The target is an ATP-grasp domain-containing protein from Paenibacillus.

Target sequence: MADNRIGILFNSNMLRGLLRNKTGHEAIAFYEEAGRRHGVIPCFMRVEDVNVRKMEAVAYIRDGTGYARRRIPVPSVIHNRAIYFRSGAHARVQSMVNRGTVIFNQVNRYGKWKLHVLLQQDPALVPHLPVTAPARKGTVAAMMDNCGAVVLKPDNNSVGRGIMKLERSSTGWTIVYSRRTAGGARKWRKANLPGGRLPRFVLAQLRRTPYLVQELLPLARYHDRPFDLRVSVQRDGSREWQITGIVGRVAPQHTFVTNVAQGGTVHRLEELVAAALPHCSVAEVVERVSAFSLHIVNRLSHSLSHMADVGLDIGLTSDGKPLFIECNGRDQRYSFREAGLYDIWEATYFNPIAYGASFLQS

Starting minibinder: MKSEEEEEEEEEDEYYKKLLKKYIKLQKDLKNGTKIDFEKSIKLLKIIIKDPYFYYIKEHAEDMLSIVKKKMK

In silico complex, binder last:
């Protein structure tokens, strides 16, 4: 019997929210619409409910206006939207893959250092990568000696949390960092470092979790605020990589972090090009960013486990040169919604479902 | 007054600091297309690859060595 089911892996909290229509930034209706259009059934599941020995799972499937829990065979194709921090969860995902399940993105959290090392292997990409090293007292010092401004960022995913900037000043260096207030909110701080010596709290933070140190990228500015681009790059029903959408993210006044979770604002590319890239057309920027983004994903997908759905953070210089910032294997799609790009926002759900459906029709 | 042990630690720290400074400069030069001294760059990278102190950047240094050797041809 032909299997017309596509599994969607979520974390447990997302599944609990499914029944209460409280799914945060995930637009569940778009999964259902995509499924209807491609003749496939989205099956929302969590890895904890998979019996790998029997290849059976408990999944939530649309039933009228709600969802029913059903025991089903593990779908032959699964779209992984869960973030796993424990080796046990990754091992269960790998066990399904070993049994023939197609899972994309099988791994969707990538260490920033690992990505840098992989991309550096391509000489054509090297001019587009920030100067980078794992952050230690010695490499931070070496980076500061070679660069007038550097960024310290956690190696693993943090939506802009824990990022610190060091800039040379007339009297030494300054550091910009965030600190939790007594009320629990995070607030940006700036301090002078007369001799350029790193504060003890910075050194402690570097020892507590893996960090990178990078040159501060010379990002183009929108009304004196730096910005970058979120580029949604996805395989679709053709199984080829496509650029689904591009949207700008502008840092808050007097900061350098563009993430919306950190107060950044979203902007359409046309607005950013007009204001910040006076010698480039929108078409030129789209072409450069698209070609660069496809180059990145092709290179990464050669070396990493099955990828099909990513969000790239791409910087631009004032003359329109693309710069690699990050690859997110569980793309946060809400920036398109926030920019009023509703057709693109919908497409970010449709393309992965179309890709998954392509495996069911053969 | 510094002990003999403290002076040796400062010399070792300075040795590794100088190597890291050159390593970062080489990465920057390769990124920017700045002219490099191929012989000195290869020597530096081989020292970094061989010394256990640099275990955390070893793979990156090996990739840089490959790039430098290709540019030499």
């Amino acid at each position: 019997m032909a299997d017309n089911r596509i599994g969607i892996l979520f974390n447990s909290n997302m599944l609990r929210g499914l029944l209460r229509n409280k799914t945060g930034h995930e637009a569940i209706a778009f999964y259902e619409e995509a499924g209807r259009r491609h003749g496939v059934i989205p099956c929302f599941m969590r890895v904890e409910d998979v019996n790998v020995r029997k290849m059976e799972a408990v999944a939530y499937i649309r039933d009228g206006t709600g969802y029913a829990r059903r025991r089903i065979p593990v779908p032959s194709v699964i779209h992984n939207r869960a973030i796993y921090f424990r080796s046990g969860a990754h091992a269960r995902v790998q066990s399904m893959v070993n049994r023939g399940t197609v899972i994309f993105n099988q791994v969707n959290r990538y260490g920033k250092w690992k990505l840098h090392v992989l991309l550096q292997q391509d000489p054509a990409l090297v001019p587009h990568l920030p100067v980078t090293a794992p952050a230690r007292k010695g490499t931070v010092a070496a980076m500061m000696d070679n660069c007038g401004a550097v960024v310290l960022k956690p190696d693993n995913n943090s939506v802009g949390r824990g990022i610190m900037k060091l800039e040379r000043s007339s009297t030494g260096w300054t550091i910009v960092y965030s600190r939790r207030t007594a009320g629990g909110a995070r607030k940006w701080r700036k301090a002078n470092l007369p001799g350029g010596r790193l504060p003890r709290f910075v050194l402690a933070q570097l020892r507590r979790t893996p960090y990178l140190v990078q040159e501060l990228l010379p990002l183009a500015r929108y009304h004196d605020r730096p910005f970058d681009l979120r580029v949604s790059v996805q395989r679709d029903g053709s199984r080829e990589w496509q650029i689904t959408g591009i949207v700008g993210r502008v840092a808050p006044q007097h900061t350098f972090v563009t993430n919306v979770a950190q107060g950044g604002t979203v902007h359409r590319l046309e607005e950013l090009v007009a204001a910040a890239l006076p010698h480039c057309s929108v078409a030129e920027v789209v072409e450069r960013v698209s070609a660069f983004s496809l180059h990145i994903v092709n290179r990464l997908s050669h070396s990493l486990s099955h990828m099909a759905d990513v969000g790239l953070d791409i910087g631009l210089t004032s003359d329109g040169k693309p710069l690699f910032i990050e690859c997110n294997g569980r793309d946060q799609r809400y920036s398109f919604r926030e920019a009023g790009l509703y057709d693109i926002w919908e497409a970010t759900y449709f393309n992965p479902i179309a890709y998954g459906a392509s495996f069911l029709q053969s | 007054m510094k002990s003999e042990e403290e002076e040796e630690e400062e010399e070792e720290d300075e040795y590794y600091k100088k190597l890291l400074k050159k390593y970062i400069k080489l990465q920057k030069d390769l990124k920017n297309g700045t002219k490099i001294d191929f012989e000195k760059s290869i020597k530096l990278l081989k020292i970094i690859i061989k010394d256990p102190y640099f275990y955390y950047i070893k793979e990156h240094a090996e990739d840089m060595l490959s790039i430098v050797k290709k540019k030499m041809k």

None of these binders was made or assayed; all structures and binding effects are predictions.

## Mutant 1: position 63

With p.Asp63Asn, predicted binding improves over the starting design. In binder helix 3, Asp63 touches and hydrogen-bonds to target Gln121. Asn63 still touches Gln121, but hydrogen-bonds instead to target Gln120 and the backbone of Val117. An amide can donate hydrogen bonds where a carboxylate only accepts them, which probably suits this target helix. Although binder Gln27 and Lys31 lose hydrogen bonds elsewhere, this mutant becomes the working design.

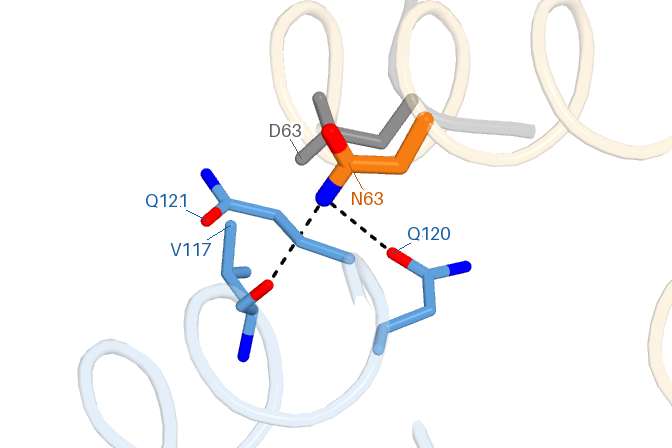
Binder p.Asp63Asn, with the old side chain gray, the new one orange, and target Val117, Gln120 and Gln121 blue. Throughout, dashed lines are the polar contacts of just the one model drawn; the description keeps to bonds found in a majority of the models.

## Mutant 2: positions 27, 55, 56 and 64

Together, p.Gln27Tyr, p.Tyr55Gln, p.Tyr56Phe and p.Met64Tyr severely compromise predicted affinity. In the binder's loop, Gln55 loses the hydrogen bond and packing that Tyr55 makes with target Arg136, while Phe56 preserves the contacts of Tyr56. On the binder's helices, Tyr27 adds a hydrogen bond to target His116, and Tyr64 lies against target Gln120 and Val126. Losing Tyr55 is a plausible cause, but its effect is not isolated.

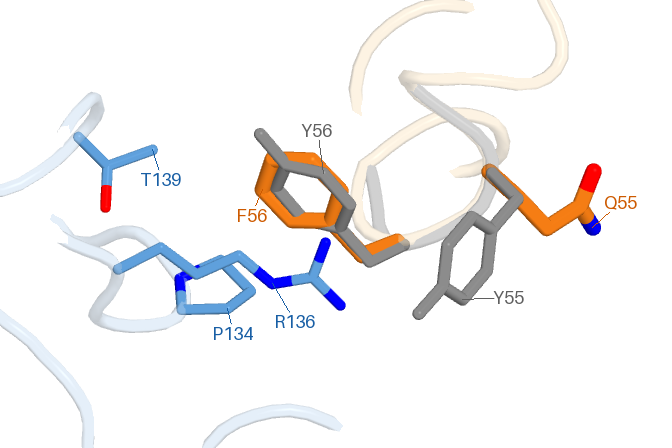
Binder p.Tyr56Phe and p.Tyr55Gln, with target Pro134, Arg136 and Thr139.

## Mutant 3: position 27

As for p.Gln27Asn, this mutant is predicted to bind far more loosely than the working design. Gln27, in binder helix 1, rests on target Val131 and hydrogen-bonds to the backbone of Thr132. Asn27 keeps only the Val131 contact. Asparagine offers the same amide on a side chain one methylene shorter, so the likely problem is reach.

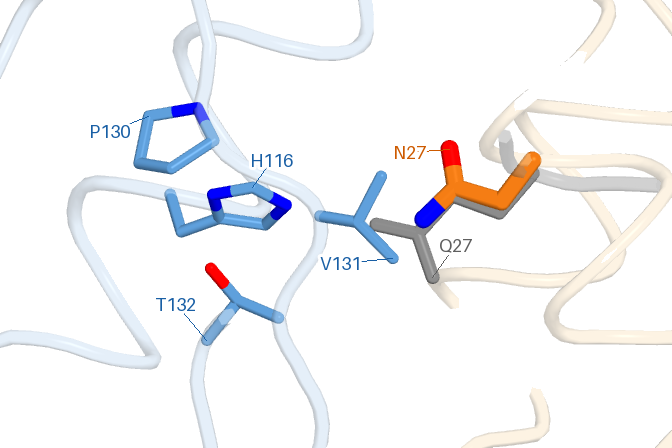
Binder p.Gln27Asn, with target His116, Pro130, Val131 and Thr132.

## Mutant 4: positions 8, 17, 32 and 46

In terms of predicted binding, combining p.Glu8Asp, p.Lys17Gln, p.Asn32Tyr and p.Lys46Glu is an improvement over the working design. In binder helix 1, Lys17 only grazes target Asp145, whereas Gln17 settles against target Gly138 and hydrogen-bonds to its backbone. Binder Tyr32 touches and hydrogen-bonds to target Glu215, which the shorter Asn32 does not engage.

Binder positions 8 and 46 have no lasting target contact before or after. Gln17 and Tyr32 are thus the more obvious candidates, though neither can be credited alone. All four substitutions enter the working design.

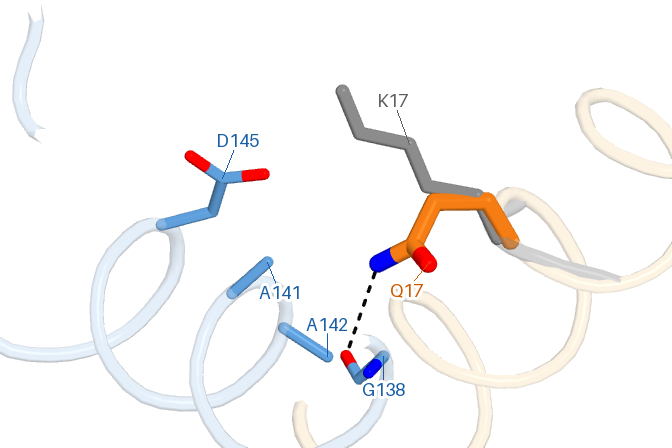
Binder p.Lys17Gln, with target Gly138, Ala141, Ala142 and Asp145.

## Mutant 5: position 30

Swapping in p.Leu30Pro is expected to leave a much weaker binder. Binder Leu30 merely brushes target Val126, so little direct contact is at stake. With proline, however, binder Lys31 loses its contact with target Pro127 and its hydrogen bond to the Leu129 backbone, and binder Lys21 loses its salt bridge to target Asp145. Proline lacks the backbone NH that a helix relies on and probably distorts helix 1.

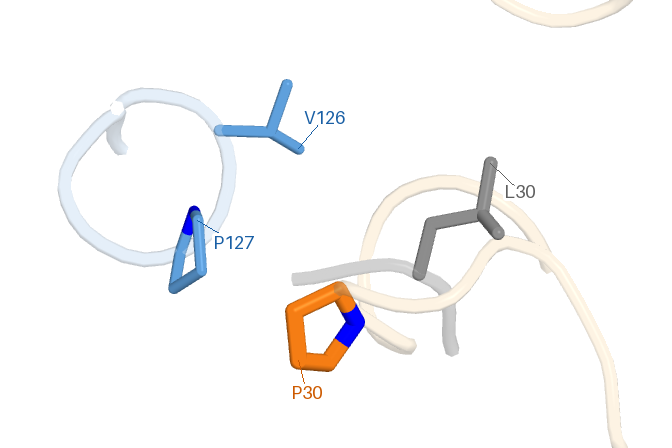
Binder p.Leu30Pro, with target Val126 and Pro127.

## Mutant 6: position 4

With p.Glu4Asp, computed binding holds steady. Neither residue engages the target from this early part of binder helix 1, and the negative charge is conserved. The working design keeps Glu4.

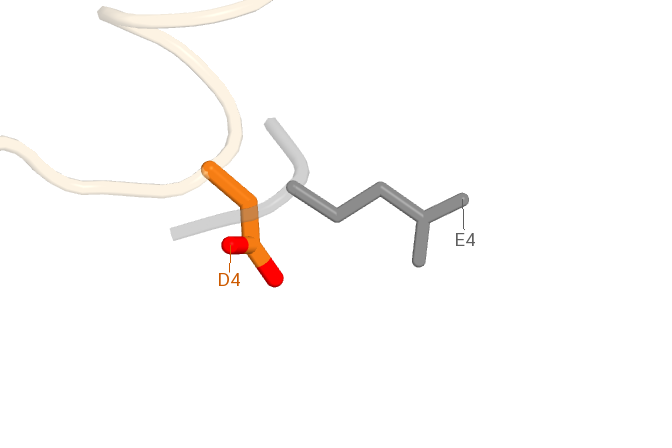
Binder p.Glu4Asp, with the old binder overlaid on the new pose and no target residue near enough to draw.

## Mutant 7: positions 14, 22, 24 and 60

The combination of p.Glu14Pro, p.Lys22Gly, p.Ile24Val and p.His60Asn leaves predicted affinity about the same. Binder positions 14 and 22 stay clear of the target, and Val24 meets target Ala142, Met143 and Asn146 as Ile24 does.

In binder helix 3, Asn60 retains the packing of His60 against target Trp113, Val117 and Gln120, but not its hydrogen bonds to His116 and Gln120. Binder Asn63 also loses its bond to Gln120. Those bonds may be dispensable, or offset by a new one from the binder's Tyr56 backbone to target Trp113. Nothing is carried forward.

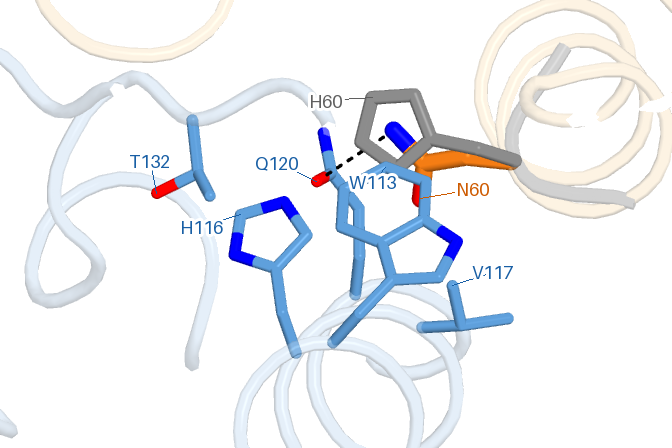
Binder p.His60Asn, with target Trp113, His116, Val117, Gln120 and Thr132.

## Mutant 8: positions 2, 9, 12 and 32

Carrying p.Lys2Pro, p.Glu9Lys, p.Glu12Ser and p.Tyr32Asn, this mutant is predicted to bind much like the working design. The first three substitutions lie outside the interface. Returning binder position 32 to asparagine removes its hydrogen bond and packing with target Glu215 at no evident cost. This suggests that Tyr32 is not essential to the gain in mutant 4. The working design is unchanged.

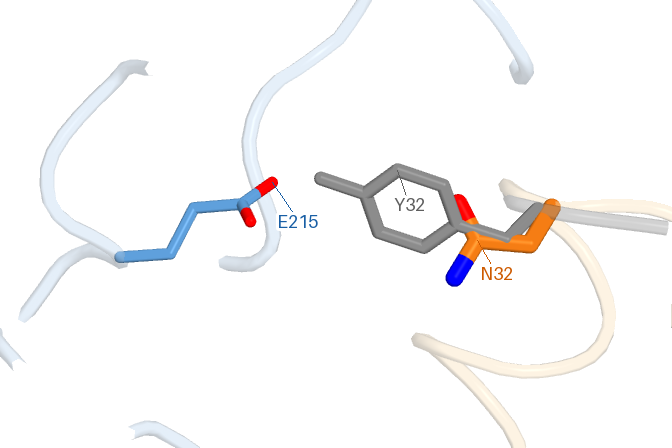
Binder p.Tyr32Asn, with target Glu215.

## Mutant 9: position 61

For modelled binding, p.Ala61Ser is neither a gain nor a loss. This position in binder helix 3 has no persistent target contact with either side chain. The salt bridge from binder Lys21 to target Asp145 disappears, which suggests that it contributes little. Ala61 stays.

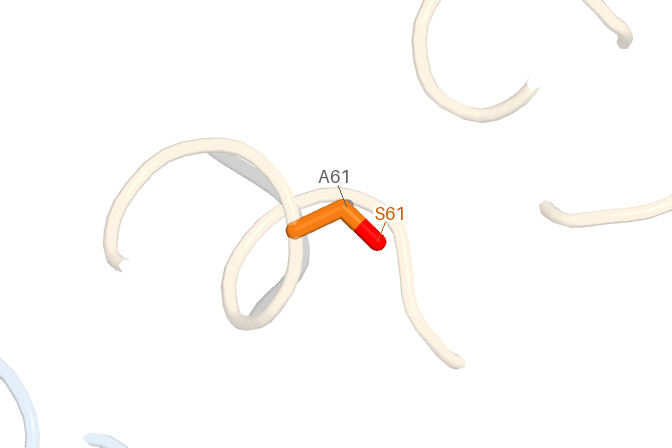
Binder p.Ala61Ser, with no target residue close enough to show.

## Mutant 10: position 30

Introducing p.Leu30Lys is expected to give a weaker binder. Where leucine only skims target Val126, Lys30 lies against Val126 and Pro127 and hydrogen-bonds to the Leu129 backbone. Meanwhile, binder Lys31 loses its own contacts with target Pro127 and Leu129. The new lysine appears to displace its neighbour, so contacts gained at one position need weighing against those lost nearby. Leu30 stays.

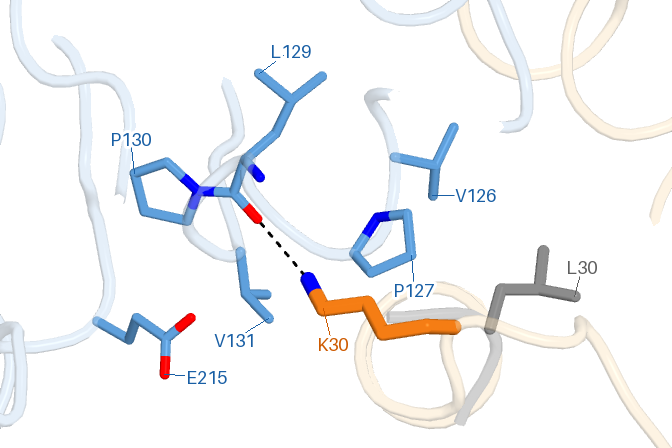
Binder p.Leu30Lys, with target residues including Val126, Pro127 and Leu129.

## Mutant 11: positions 28, 60, 63 and 67

The set p.Lys28Glu, p.His60Asn, p.Asn63Glu and p.Ile67Phe sharply reduces predicted affinity. Binder Glu28 still hydrogen-bonds to target Asn146, but no longer to its backbone. Binder Asn60 drops the bond to target His116, while Phe67 touches target Pro123 as Ile67 does. Binder Glu63 trades the bonds to target Val117 and Gln120 for one to Gln121, recalling the original aspartate. Replacing hydrogen-bond donors with carboxylates at binder positions 28 and 63 may hurt, but the effects cannot be separated.

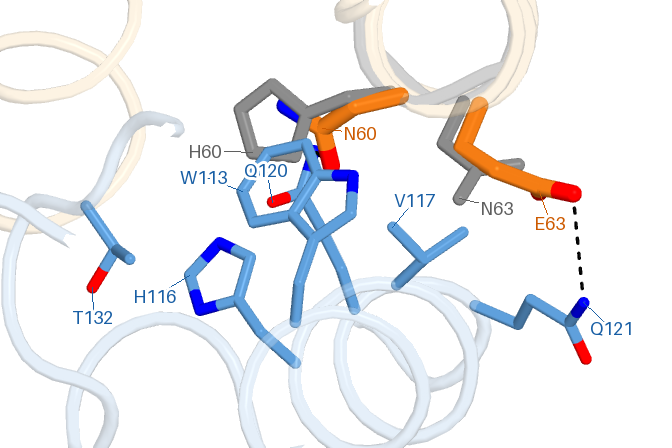
Binder p.His60Asn and p.Asn63Glu, with target residues including His116, Val117, Gln120 and Gln121.

## Mutant 12: positions 30, 55, 59 and 63

In predicted binding, combining p.Leu30Ala, p.Tyr55Gln, p.Glu59Tyr and p.Asn63Lys is a large step backward from the working design. Binder Ala30 still grazes target Val126, and Tyr59 keeps the contact with target Val117. Binder Gln55 again lets go of target Arg136, and Lys63 engages only target Gln121. Both changes echo earlier unfavorable mutants, making them reasonable suspects, although neither is tried alone.

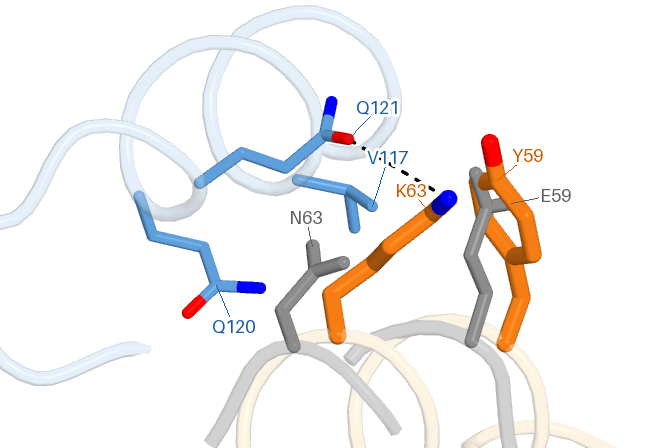
Binder p.Asn63Lys and p.Glu59Tyr, with target Val117, Gln120 and Gln121.

## Mutant 13: positions 25, 27, 56 and 60

As for p.Lys25Arg, p.Gln27Arg, p.Tyr56Glu and p.His60Tyr, the combined mutant is predicted to bind more loosely. Binder Arg25 gains a hydrogen bond to target Asn146, and Glu56 gains a salt bridge to target Arg136 while losing contact with Thr139. Binder Tyr55 parts from Arg136, Arg27 bonds to the target backbone at Leu129 instead of Thr132, and Tyr60 packs without the histidine's hydrogen bonds. The new polar contacts apparently fail to repay these losses.

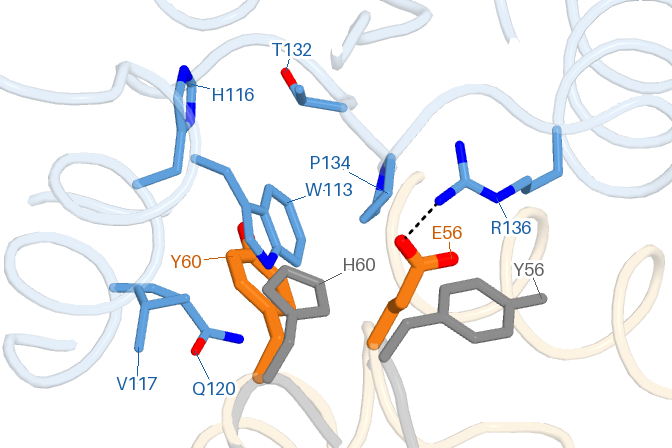
Binder p.His60Tyr and p.Tyr56Glu, with target residues including Trp113, His116, Gln120, Pro134 and Arg136.

## Mutant 14: position 9

Swapping in p.Glu9Lys alone is expected to leave an about equally good binder. Neither side chain makes lasting contact with the target from binder helix 1, which probably explains why the charge reversal is tolerated. Glu9 stays.

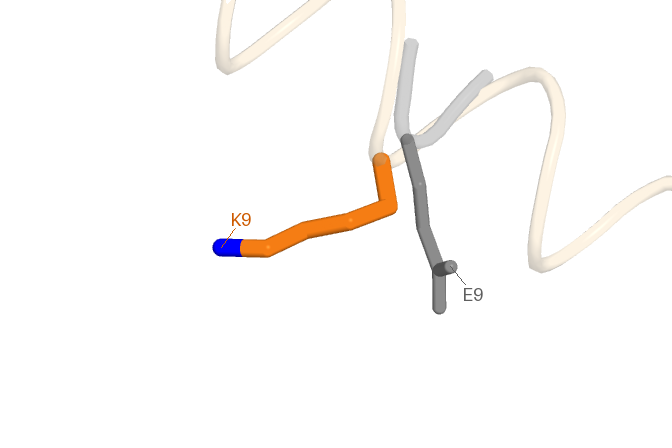
Binder p.Glu9Lys, with no target residue within drawing range.

## Mutant 15: position 11

With p.Glu11Asn, predicted binding holds steady against the working design. This site in binder helix 1 is also outside the interface, and no target contact changes. The substitution is not kept.

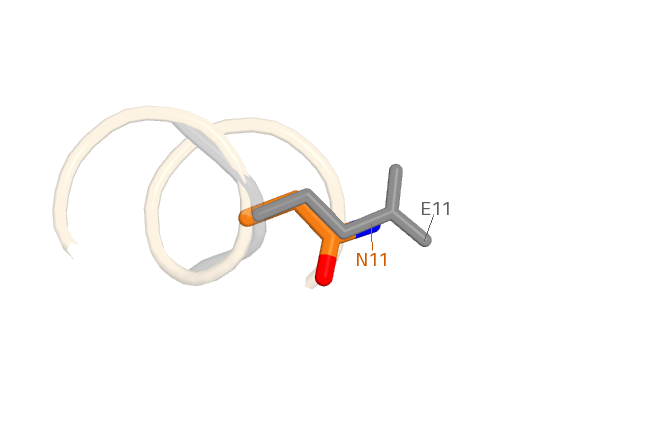
Binder p.Glu11Asn, with no target residue near enough to appear.

## The resulting design

The best design overall is mutant 4, which carries p.Glu8Asp, p.Lys17Gln, p.Asn32Tyr, p.Lys46Glu and p.Asp63Asn. It is predicted to bind far better than the starting design, and its interface is modelled with confidence.

Final sequence: MKSEEEEDEEEEDEYYQKLLKKYIKLQKDLKYGTKIDFEKSIKLLEIIIKDPYFYYIKEHAENMLSIVKKKMK

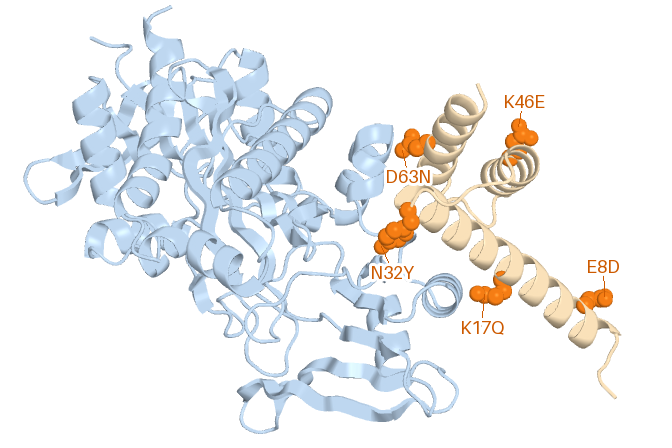
The final complex, with the target pale blue, the binder pale orange, and side chains that differ from the start as orange spheres.

The predictions favor neutral amides that reach the target's backbone. The clearest cases are binder Asn63, at target Val117, and binder Gln27, at target Thr132. Binder Gln17, at target Gly138, fits the pattern but is never tried alone.

Around these, the favored binder places aliphatic Leu20 against target Gly138 and Thr139, and Ile24 against target Ala142 and Met143. Binder Lys28 and Lys31 donate hydrogen bonds to the target backbone, with Lys31 also pairing with target Glu215. The binder's aromatic Tyr55 and Tyr56 cover the target patch around Pro134 and Arg136, and binder His60 lies against target Trp113, Val117 and Gln120. Binder Val24, Asn32 and Asn60 are each tolerated in one combination, and the sites tried near the binder's N-terminus seem permissive.

The predictions argue against shortening binder Gln27 and against proline or lysine at binder position 30. Less certainly, since the evidence comes partly or wholly from combined substitutions, they disfavor a charged side chain at binder position 63 and any change that pulls binder Tyr55 away from target Arg136.